# A nanobody against a four helix bundle protein

The starting design is a nanobody (VHH) that lies across the helices of its target, a four helix bundle protein from Bacteria candidate phyla. All complexes described here are computer models, and the outcomes drawn from them are predictions rather than measurements.

Target sequence: MVYKRFEELPVWQDARRVVKDIYDLLSRNEKLRRDFSLSDQLKRASYSIMLNISEGFERDTNKEFAYFLNVAKGSAGEVRSILYIIEDNNHVPVSELTQVRYEIETVSTQLSNFRSFILKRGVSK

Starting design: QVQLVESGGGSVQPGGSLRLSCVVSGYTLSDYNNGWFRQVPGKGLEWVSGILVYYGGTYYADSVKGRFTISQDNAKNTVYLQMNSLKPEDTAMYYCAARGSGKNKDAGKTYWGKGTQVTVSS

Here is the predicted structure of the unmutated complex.
């Protein structure tokens, strides 16, 4: 046991930064904001990463935590897909997408590896 | 003061190999996510590969998976990128990068090297 609260998890802290950077991307790009449905879905997918990490942490078992970490990874995949839609429709200059793409790949990999770590240790939260 | 210095770039023919090195100073290599990016002139910076500080592991962009291998030697403060089966589309300036993660005092910050040129042509 290393962490007593989900705020202490490195993957949660990094996911929080992804969410902030997604909101900053929206604030800088009016064309993206004007696509209301896509923008809404981007925001929901992005903060769902944080929310699923938190929910899994608060559950009673490692199996439940691993499940929600996998759901969080699914939300990271949704964000990654939306970034391609943003690029293909020229909502944001490609140069502005590089950082969030890197961040989402990083968080997705962290979620996968942390999930494997939790399952291998067999450690209750 | 954080510094990253790349080396090992050069010219090779398609199918060739190169090994890039990045010698770092001013931070402990094992405390940061270390990785490689590349840039074709007139295009945006593209992520290539990384090593995670938390929960371990290496990861790669789809375009290089199976051909490139990232590694690091913490004792030598060096990050490596072994590039095999090189293609003309791998031609780019390659940059080493370090990004703070989690509780790191530099979390959310990225430090960059100066770059090393890789050219793949017949």
């Amino acid at each position: 046991m290393v962490y007593k609260r989900f705020e202490e998890l490195p993957v949660w802290q990094d996911a929080r930064r992804v969410v902030k950077d997604i909101y900053d991307l929206l604030s800088r790009n009016e064309k993206l904001r004007r696509d209301f449905s896509l923008s809404d879905q981007l925001k929901r997918a992005s903060y769902s990463i944080m929310l699923n990490i938190s929910e899994g942490f608060e559950r009673d078992t490692n199996k439940e935590f691993a499940y929600f970490l996998n759901v969080a990874k699914g939300s990271a995949g949704e964000v990654r897909s939306i970034l391609y839609i943003i690029e293909d429709n020229n909502h944001v200059p490609v140069s502005e997408l590089t950082q969030v793409r890197y961040e989402i790949e990083t968080v997705s990999t962290q979620l996968s590896n942390f999930r494997s770590f939790i399952l291998k240790r067999g450690v209750s939260k | 003061q954080v510094q990253l210095v790349e080396s090992g770039g050069g010219s090779v023919q398609p199918g060739g190999s190169l090994r890039l090195s990045c010698v770092v100073s001013g931070y402990t290599l094992s405390d940061y996510n270390n990785g490689w990016f590349r840039q074709v002139p007139g295009k945006g910076l593209e992520w290539v590969s990384g090593i995670l500080v938390y929960y371990g592991g290496t990861y790669y962009a789809d375009s290089v998976k199976g051909r490139f291998t990232i590694s690091q030697d913490n004792a030598k403060n060096t990050v490596y990128l072994q590039m095999n089966s090189l293609k003309p589309e791998d031609t780019a300036m390659y940059y080493c990068a370090a990004r703070g993660s989690g509780k790191n005092k530099d979390a959310g910050k990225t430090y960059w090297g100066k770059g090393t040129q890789v050219t793949v042509s017949s």

Residues are numbered sequentially along each chain, without an antibody scheme. In the binder's framework, Phe37 and Trp47 rest against target Tyr102. In CDR2, Leu52, Tyr55 and Tyr59 follow the target helix from Glu105 to Phe114, while binder Tyr54 covers target Pro10. CDR3 is more polar: Arg99 forms a salt bridge with target Glu103, and binder residues 101 to 103 hydrogen bond to target Gln13, Asp14 and Arg17.

Each variant is made from, and compared with, the best design so far, called the reference.

## CDR2 and the neighbouring loops

A variant combining Asn33Lys, Tyr55Ser and Tyr59Leu ranks far lower than the starting design. It cannot be placed reliably, so its contacts are unknown. The edits remove the rings that lie on target Gln110, Asn113 and Phe114 and on Glu105, Thr106 and Thr109, and add a charge near target Tyr102. Any of these could be responsible.

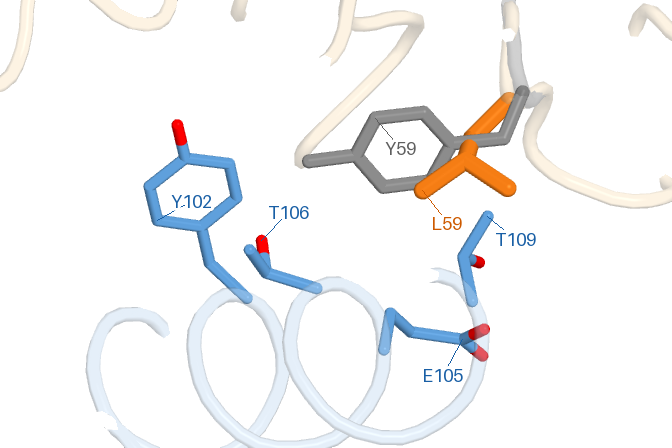
Tyr59Leu overlaid on the earlier pose near target Tyr102, Glu105, Thr106 and Thr109, with the old side chain gray, the new one orange and target residues blue. The close-ups each come from a single predicted structure, whose polar contacts are dashed; the text counts only contacts that most of the models share.

Tyr54Leu alone is expected to hurt greatly. The binder's tyrosine rests on target Pro10, and with leucine no dependable arrangement emerges. Aromatic faces pair well with proline rings, an interaction that a branched aliphatic side chain probably cannot reproduce.

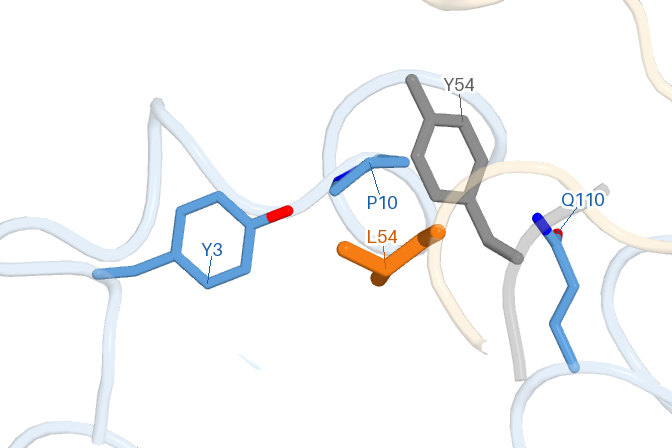
Tyr54Leu beside target Tyr3, Pro10 and Gln110.

Together, Tyr59Phe, Ser101Thr and Lys103Arg rank far higher, and all three are carried into a new reference. Binder Phe59 gives up the hydrogen bond to target Thr106 but adds contact with target Tyr102. In CDR3, Thr101 keeps the bond to target Asp14, and Arg103 holds target Gln13 while leaving Glu8. Elsewhere, binder Trp47 reaches target Arg101, binder Leu52 meets target Thr106, and binder Tyr55 hydrogen bonds to target Tyr3. This variant alone cannot apportion the credit.

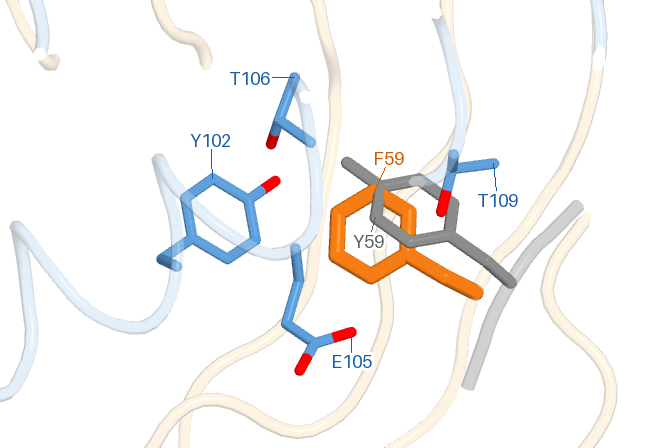
Tyr59Phe among target Tyr102, Glu105, Thr106 and Thr109.

The CDR2 edits Leu52Ile, Tyr55Phe and Gly57Ser jointly rank far lower, leaving the binding geometry uncertain. Each looks mild, but isoleucine changes the shape offered to target Thr106, Thr109 and Gln110, phenylalanine lacks the hydroxyl that bonds to target Tyr3, and serine adds bulk near target Asn113.

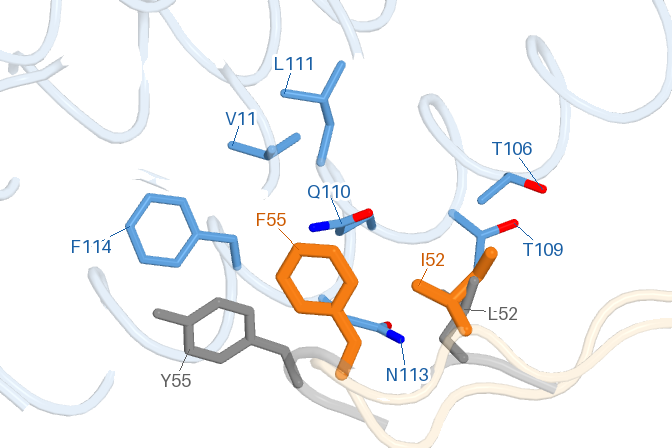
Tyr55Phe and Leu52Ile overlaid on the earlier pose, with target Val11, Thr106, Thr109, Gln110, Asn113 and Phe114.

Combining Leu52Tyr, Tyr54Leu and Phe59Tyr is also expected to hurt severely. The model does not settle on a complex. Losing the ring over target Pro10 is already costly in the starting design, so the effects of the new tyrosines along the target helix cannot be separated here.

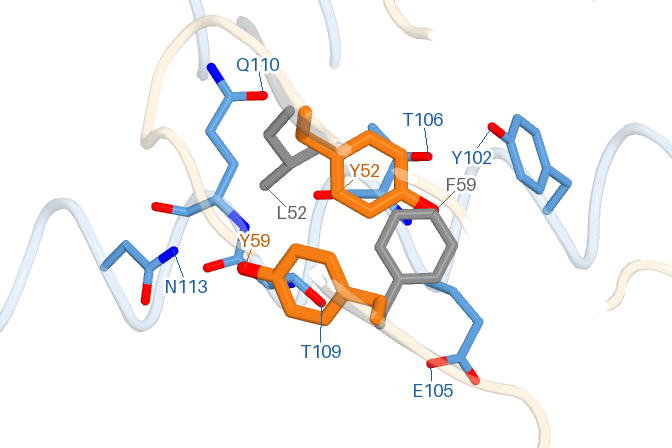
Leu52Tyr and Phe59Tyr overlaid on the earlier pose, along the target helix from Tyr102 to Asn113.

## The surface around target Tyr102 and Thr106

Asn33Tyr, in CDR1, ranks far below the reference. The binder's asparagine only grazes target Thr106, and the tyrosine variant has no trustworthy placement. A lightly contacting position need not have spare room, and the ring may crowd either the target or the adjacent loops.

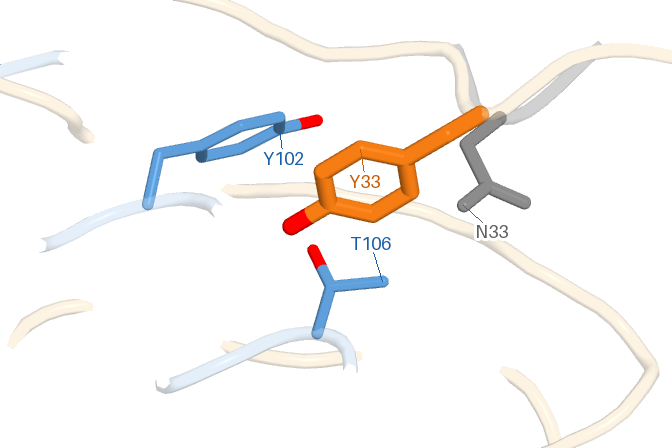
Asn33Tyr overlaid on the earlier pose near target Tyr102 and Thr106.

Phe59Ala is expected to hurt substantially. Where the binder's phenylalanine spans target Tyr102, Glu105, Thr106 and Thr109, alanine merely brushes Thr109, and binder Trp47 loses its contact with target Arg101. A methyl group appears too small to cover this stretch of helix.

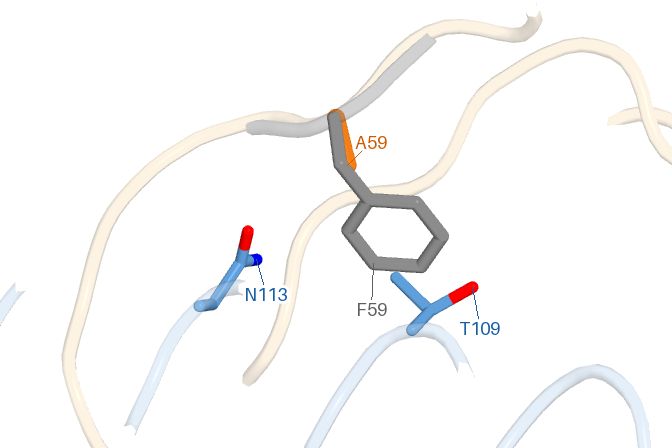
Phe59Ala near target Thr109 and Asn113, with the old binder laid onto the new pose.

A variant with Phe59Ile, Arg103Gln and Ala107Asp ranks about level with the reference and is not kept. Binder Ile59 retains contact with target Tyr102, Glu105 and Thr109. Binder Gln103 hydrogen bonds to target Gln13 and the Glu8 backbone, and binder Asp107 forms a salt bridge with target Arg17, which alanine hardly reaches. However, binder Arg99 now lies near the like charge of that arginine, binder Thr101 loses its bond to target Asp14, and CDR2 gives up some packing. The gains and losses plausibly cancel.

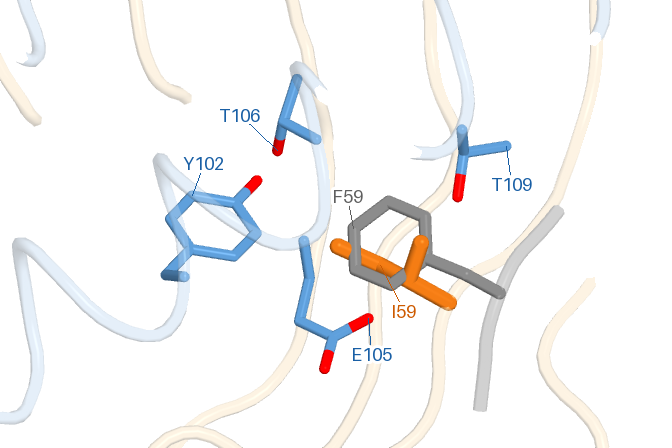
Phe59Ile against target Tyr102, Glu105, Thr106 and Thr109.

With Asn34Ile, the design ranks far lower. This CDR1 asparagine makes only marginal contact with target Tyr102, and the variant's position is unresolved, so the contacts do not explain the result. The asparagine may instead support the binder's own loop structure.

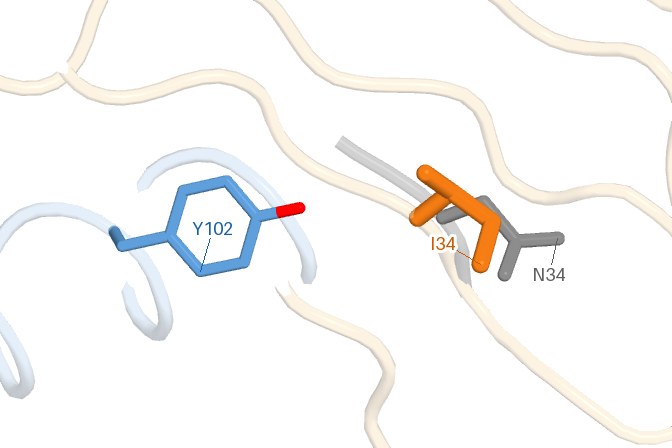
Asn34Ile overlaid on the earlier pose beside target Tyr102.

The reversion Phe59Tyr, by itself, is expected to hurt greatly. The hydroxyl restores the hydrogen bond to target Thr106, but the ring loses target Tyr102. Binder Trp47 also parts from target Arg101, and binder Arg99 loses a salt bridge to target Asp21. This comparison isolates the value of phenylalanine over tyrosine, and suggests that accommodating the hydroxyl costs more than its bond returns.

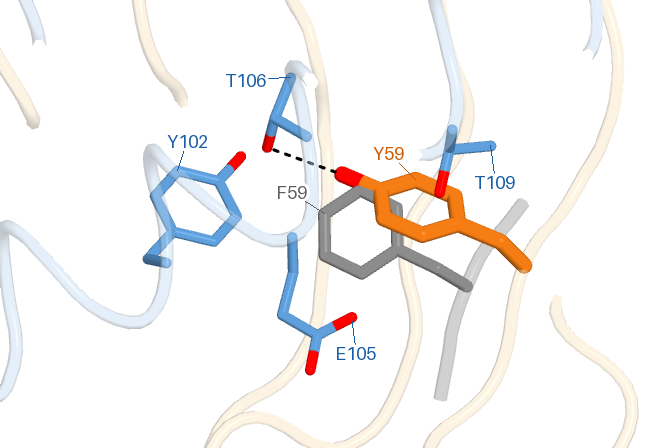
Phe59Tyr with target Tyr102, Glu105, Thr106 and Thr109.

## The CDR2 tip and the interface margins

Tyr54Ile, Tyr55Asn and Thr58Pro together rank far lower, with no credible docked arrangement. The binder loses the ring on target Pro10 and the ring on target Asn113, Phe114 and Phe117. Proline also constrains the backbone at a site that scarcely meets target Thr109. The individual effects are not distinguished.

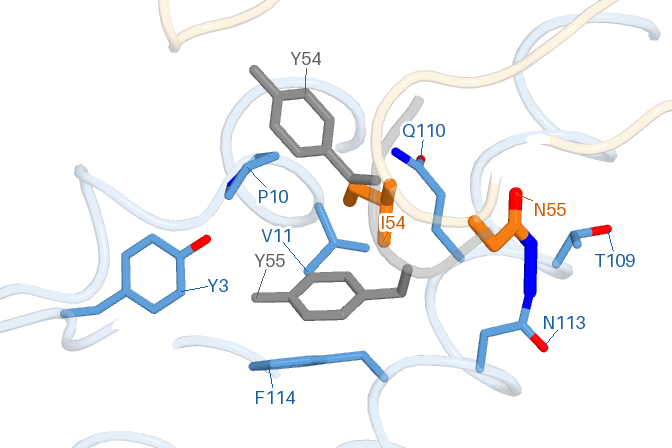
Tyr55Asn and Tyr54Ile near target Tyr3, Pro10, Val11, Gln110, Asn113 and Phe114.

On its own, Tyr55Val is expected to hurt severely. The binder's tyrosine bonds to target Tyr3 and lies against Asn113, Phe114 and Phe117. Valine's contacts cannot be assigned, but it is probably too short to span this largely aromatic patch.

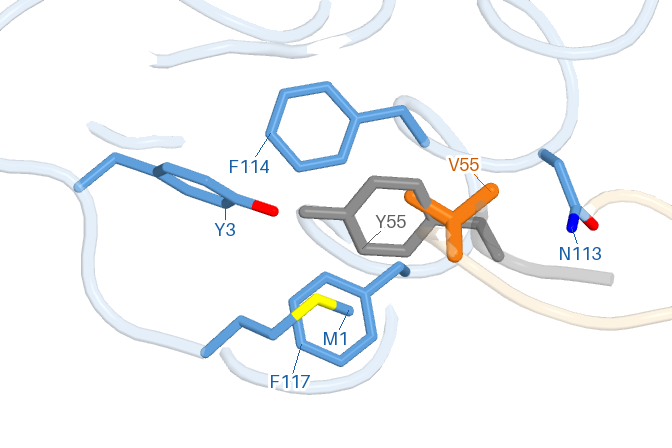
Tyr55Val with target Met1, Tyr3, Asn113, Phe114 and Phe117.

Thr110Gln, late in CDR3, ranks far lower. The binder's threonine just skirts target Gln99, and the glutamine variant gives no reliable complex. Direct contacts offer little explanation, although the β-branched threonine may help hold the loop's shape.

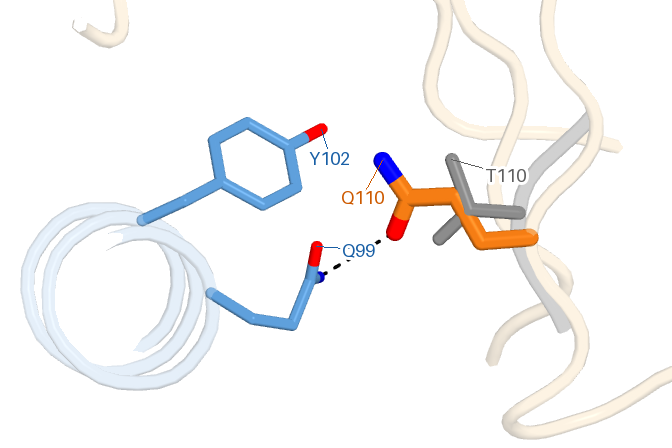
Thr110Gln near target Gln99 and Tyr102.

Gly57Ser, now without accompanying edits, again ranks far below the reference. The binder's glycine has only glancing contact with target Asn113, yet serine leaves the pose undetermined. The CDR2 turn may need a backbone conformation favoured by glycine, or may lack space for a side chain.

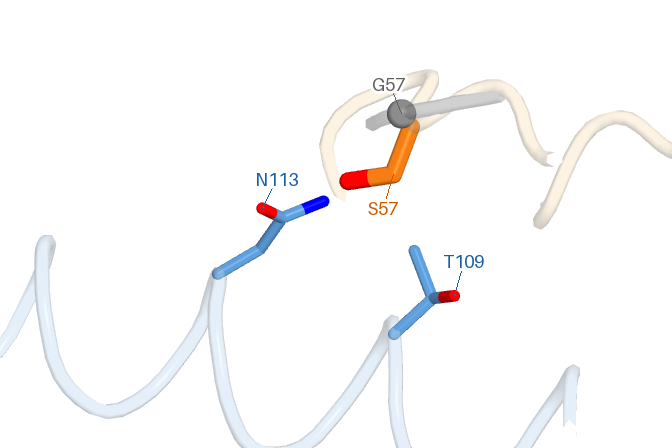
Gly57Ser overlaid on the earlier pose near target Thr109 and Asn113.

Tyr55Thr is expected to hurt greatly, and the model cannot seat this variant with confidence. Threonine has a hydroxyl, but holds it close to the backbone and offers no ring to target Phe114 and Phe117. As with valine, lost reach and surface area are the likely cause.

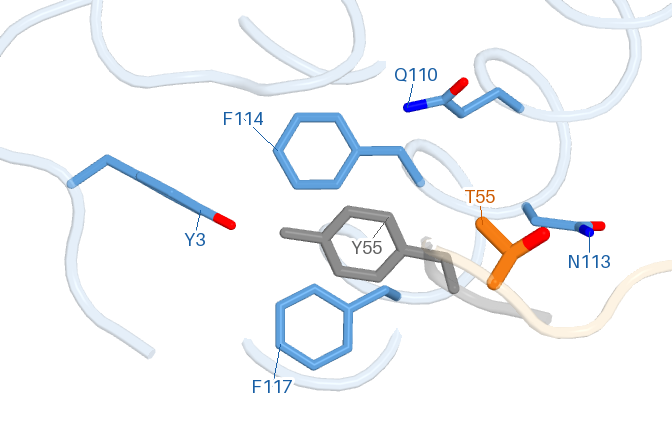
Tyr55Thr overlaid on the earlier pose with target Tyr3, Gln110, Asn113, Phe114 and Phe117.

## The target's Tyr102 patch and Gln13 edge

The Gly35Arg variant ranks far lower. Binder Gly35 sits at the limit of contact with target Tyr102, and no clear pose survives the edit. A long, charged side chain probably intrudes where that tyrosine meets binder Phe37 and Trp47.

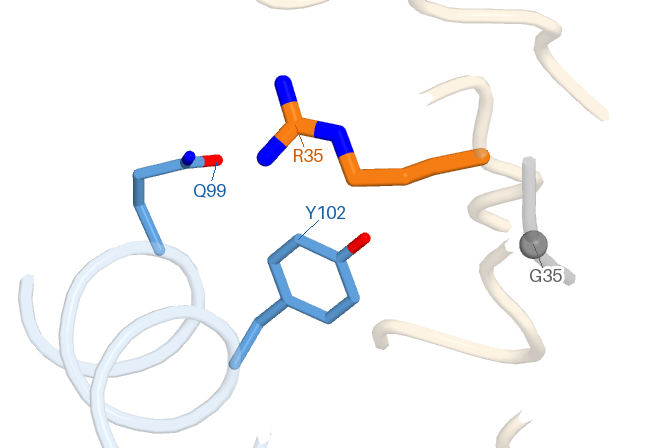
Gly35Arg beside target Gln99 and Tyr102.

Phe59Met is expected to help and is carried into the reference. Methionine keeps contact with target Tyr102, Glu105 and Thr106, though not Thr109. Binder Tyr55 trades target Tyr3 and Phe117 for Val11 and Gln110, and regains a backbone hydrogen bond to Asn113, while binder Leu52 leaves target Gln110. A flexible, nonpolar chain may cover the helix while letting CDR2 settle more favourably.

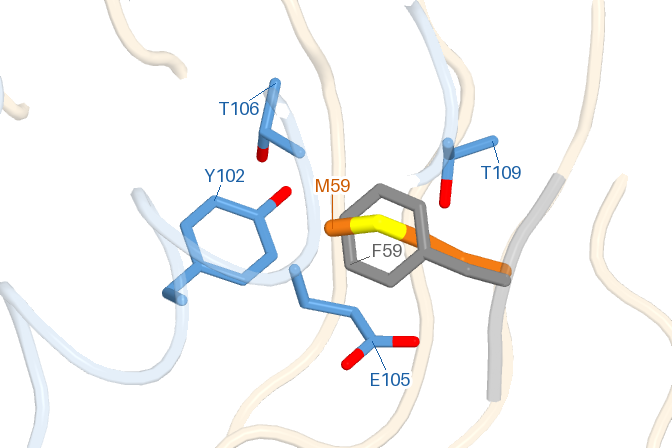
Phe59Met among target Tyr102, Glu105, Thr106 and Thr109.

Arg103Tyr leaves the ranking essentially unchanged and is not adopted. The binder's tyrosine still lies against target Gln13 and adds contact with Glu8, exchanging the backbone hydrogen bond to Gln13 for bonds to the backbone of target Glu7 and Glu8. This edge seems to accept different polar arrangements about equally.

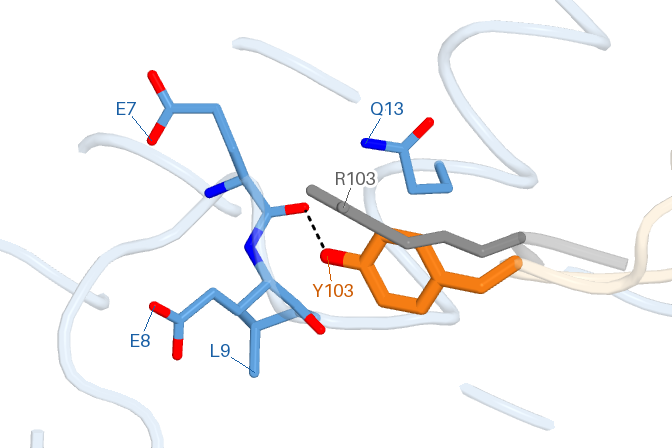
Arg103Tyr with target Glu7, Glu8, Leu9 and Gln13.

## The interface as a whole

The best design carries Tyr59Met, Ser101Thr and Lys103Arg. It ranks far higher than the start, and its interface is predicted with confidence.

Final design: QVQLVESGGGSVQPGGSLRLSCVVSGYTLSDYNNGWFRQVPGKGLEWVSGILVYYGGTMYADSVKGRFTISQDNAKNTVYLQMNSLKPEDTAMYYCAARGTGRNKDAGKTYWGKGTQVTVSS

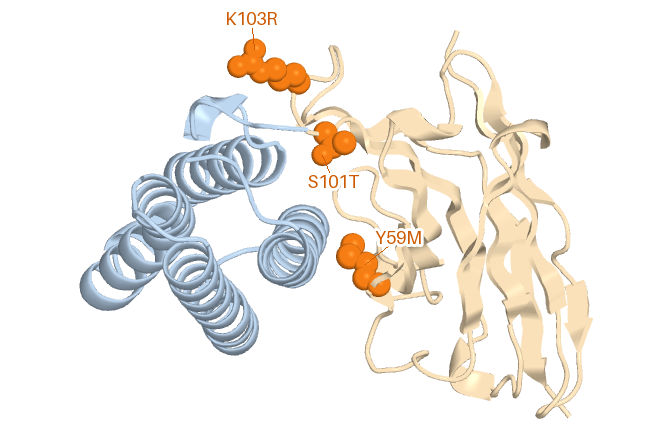
The whole final complex, with the target pale blue, the binder pale orange and side chains that differ from the start as orange spheres.

The predictions favour a substantial nonpolar side chain at binder position 59, joining framework Phe37 and Trp47 around target Tyr102. Methionine ranks highest, ahead of phenylalanine, whereas alanine and tyrosine fall far behind. Isoleucine appears tolerated, though only in a combined variant. At the CDR2 tip, they favour keeping Tyr54 over target Pro10 and Tyr55 against target Asn113 and Phe114. Binder Leu52 also lines the helix, but is never edited alone.

On the polar side, the favoured design pairs binder Arg99 with target Asp21 and Glu103, and uses binder Thr101 and Gly102 to hydrogen bond to the target's Asp14 and Arg17 patch. Binder position 103 appears to accept varied hydrogen-bonding side chains near target Gln13, and neither retained CDR3 edit has a separately established benefit.

The predictions disfavour shrinking the tyrosines at the CDR2 tip, adding side chains at binder Gly35 or Gly57, and placing bulkier residues at binder Asn33, Asn34 or Thr110, however little these glycines and small polar residues touch the target.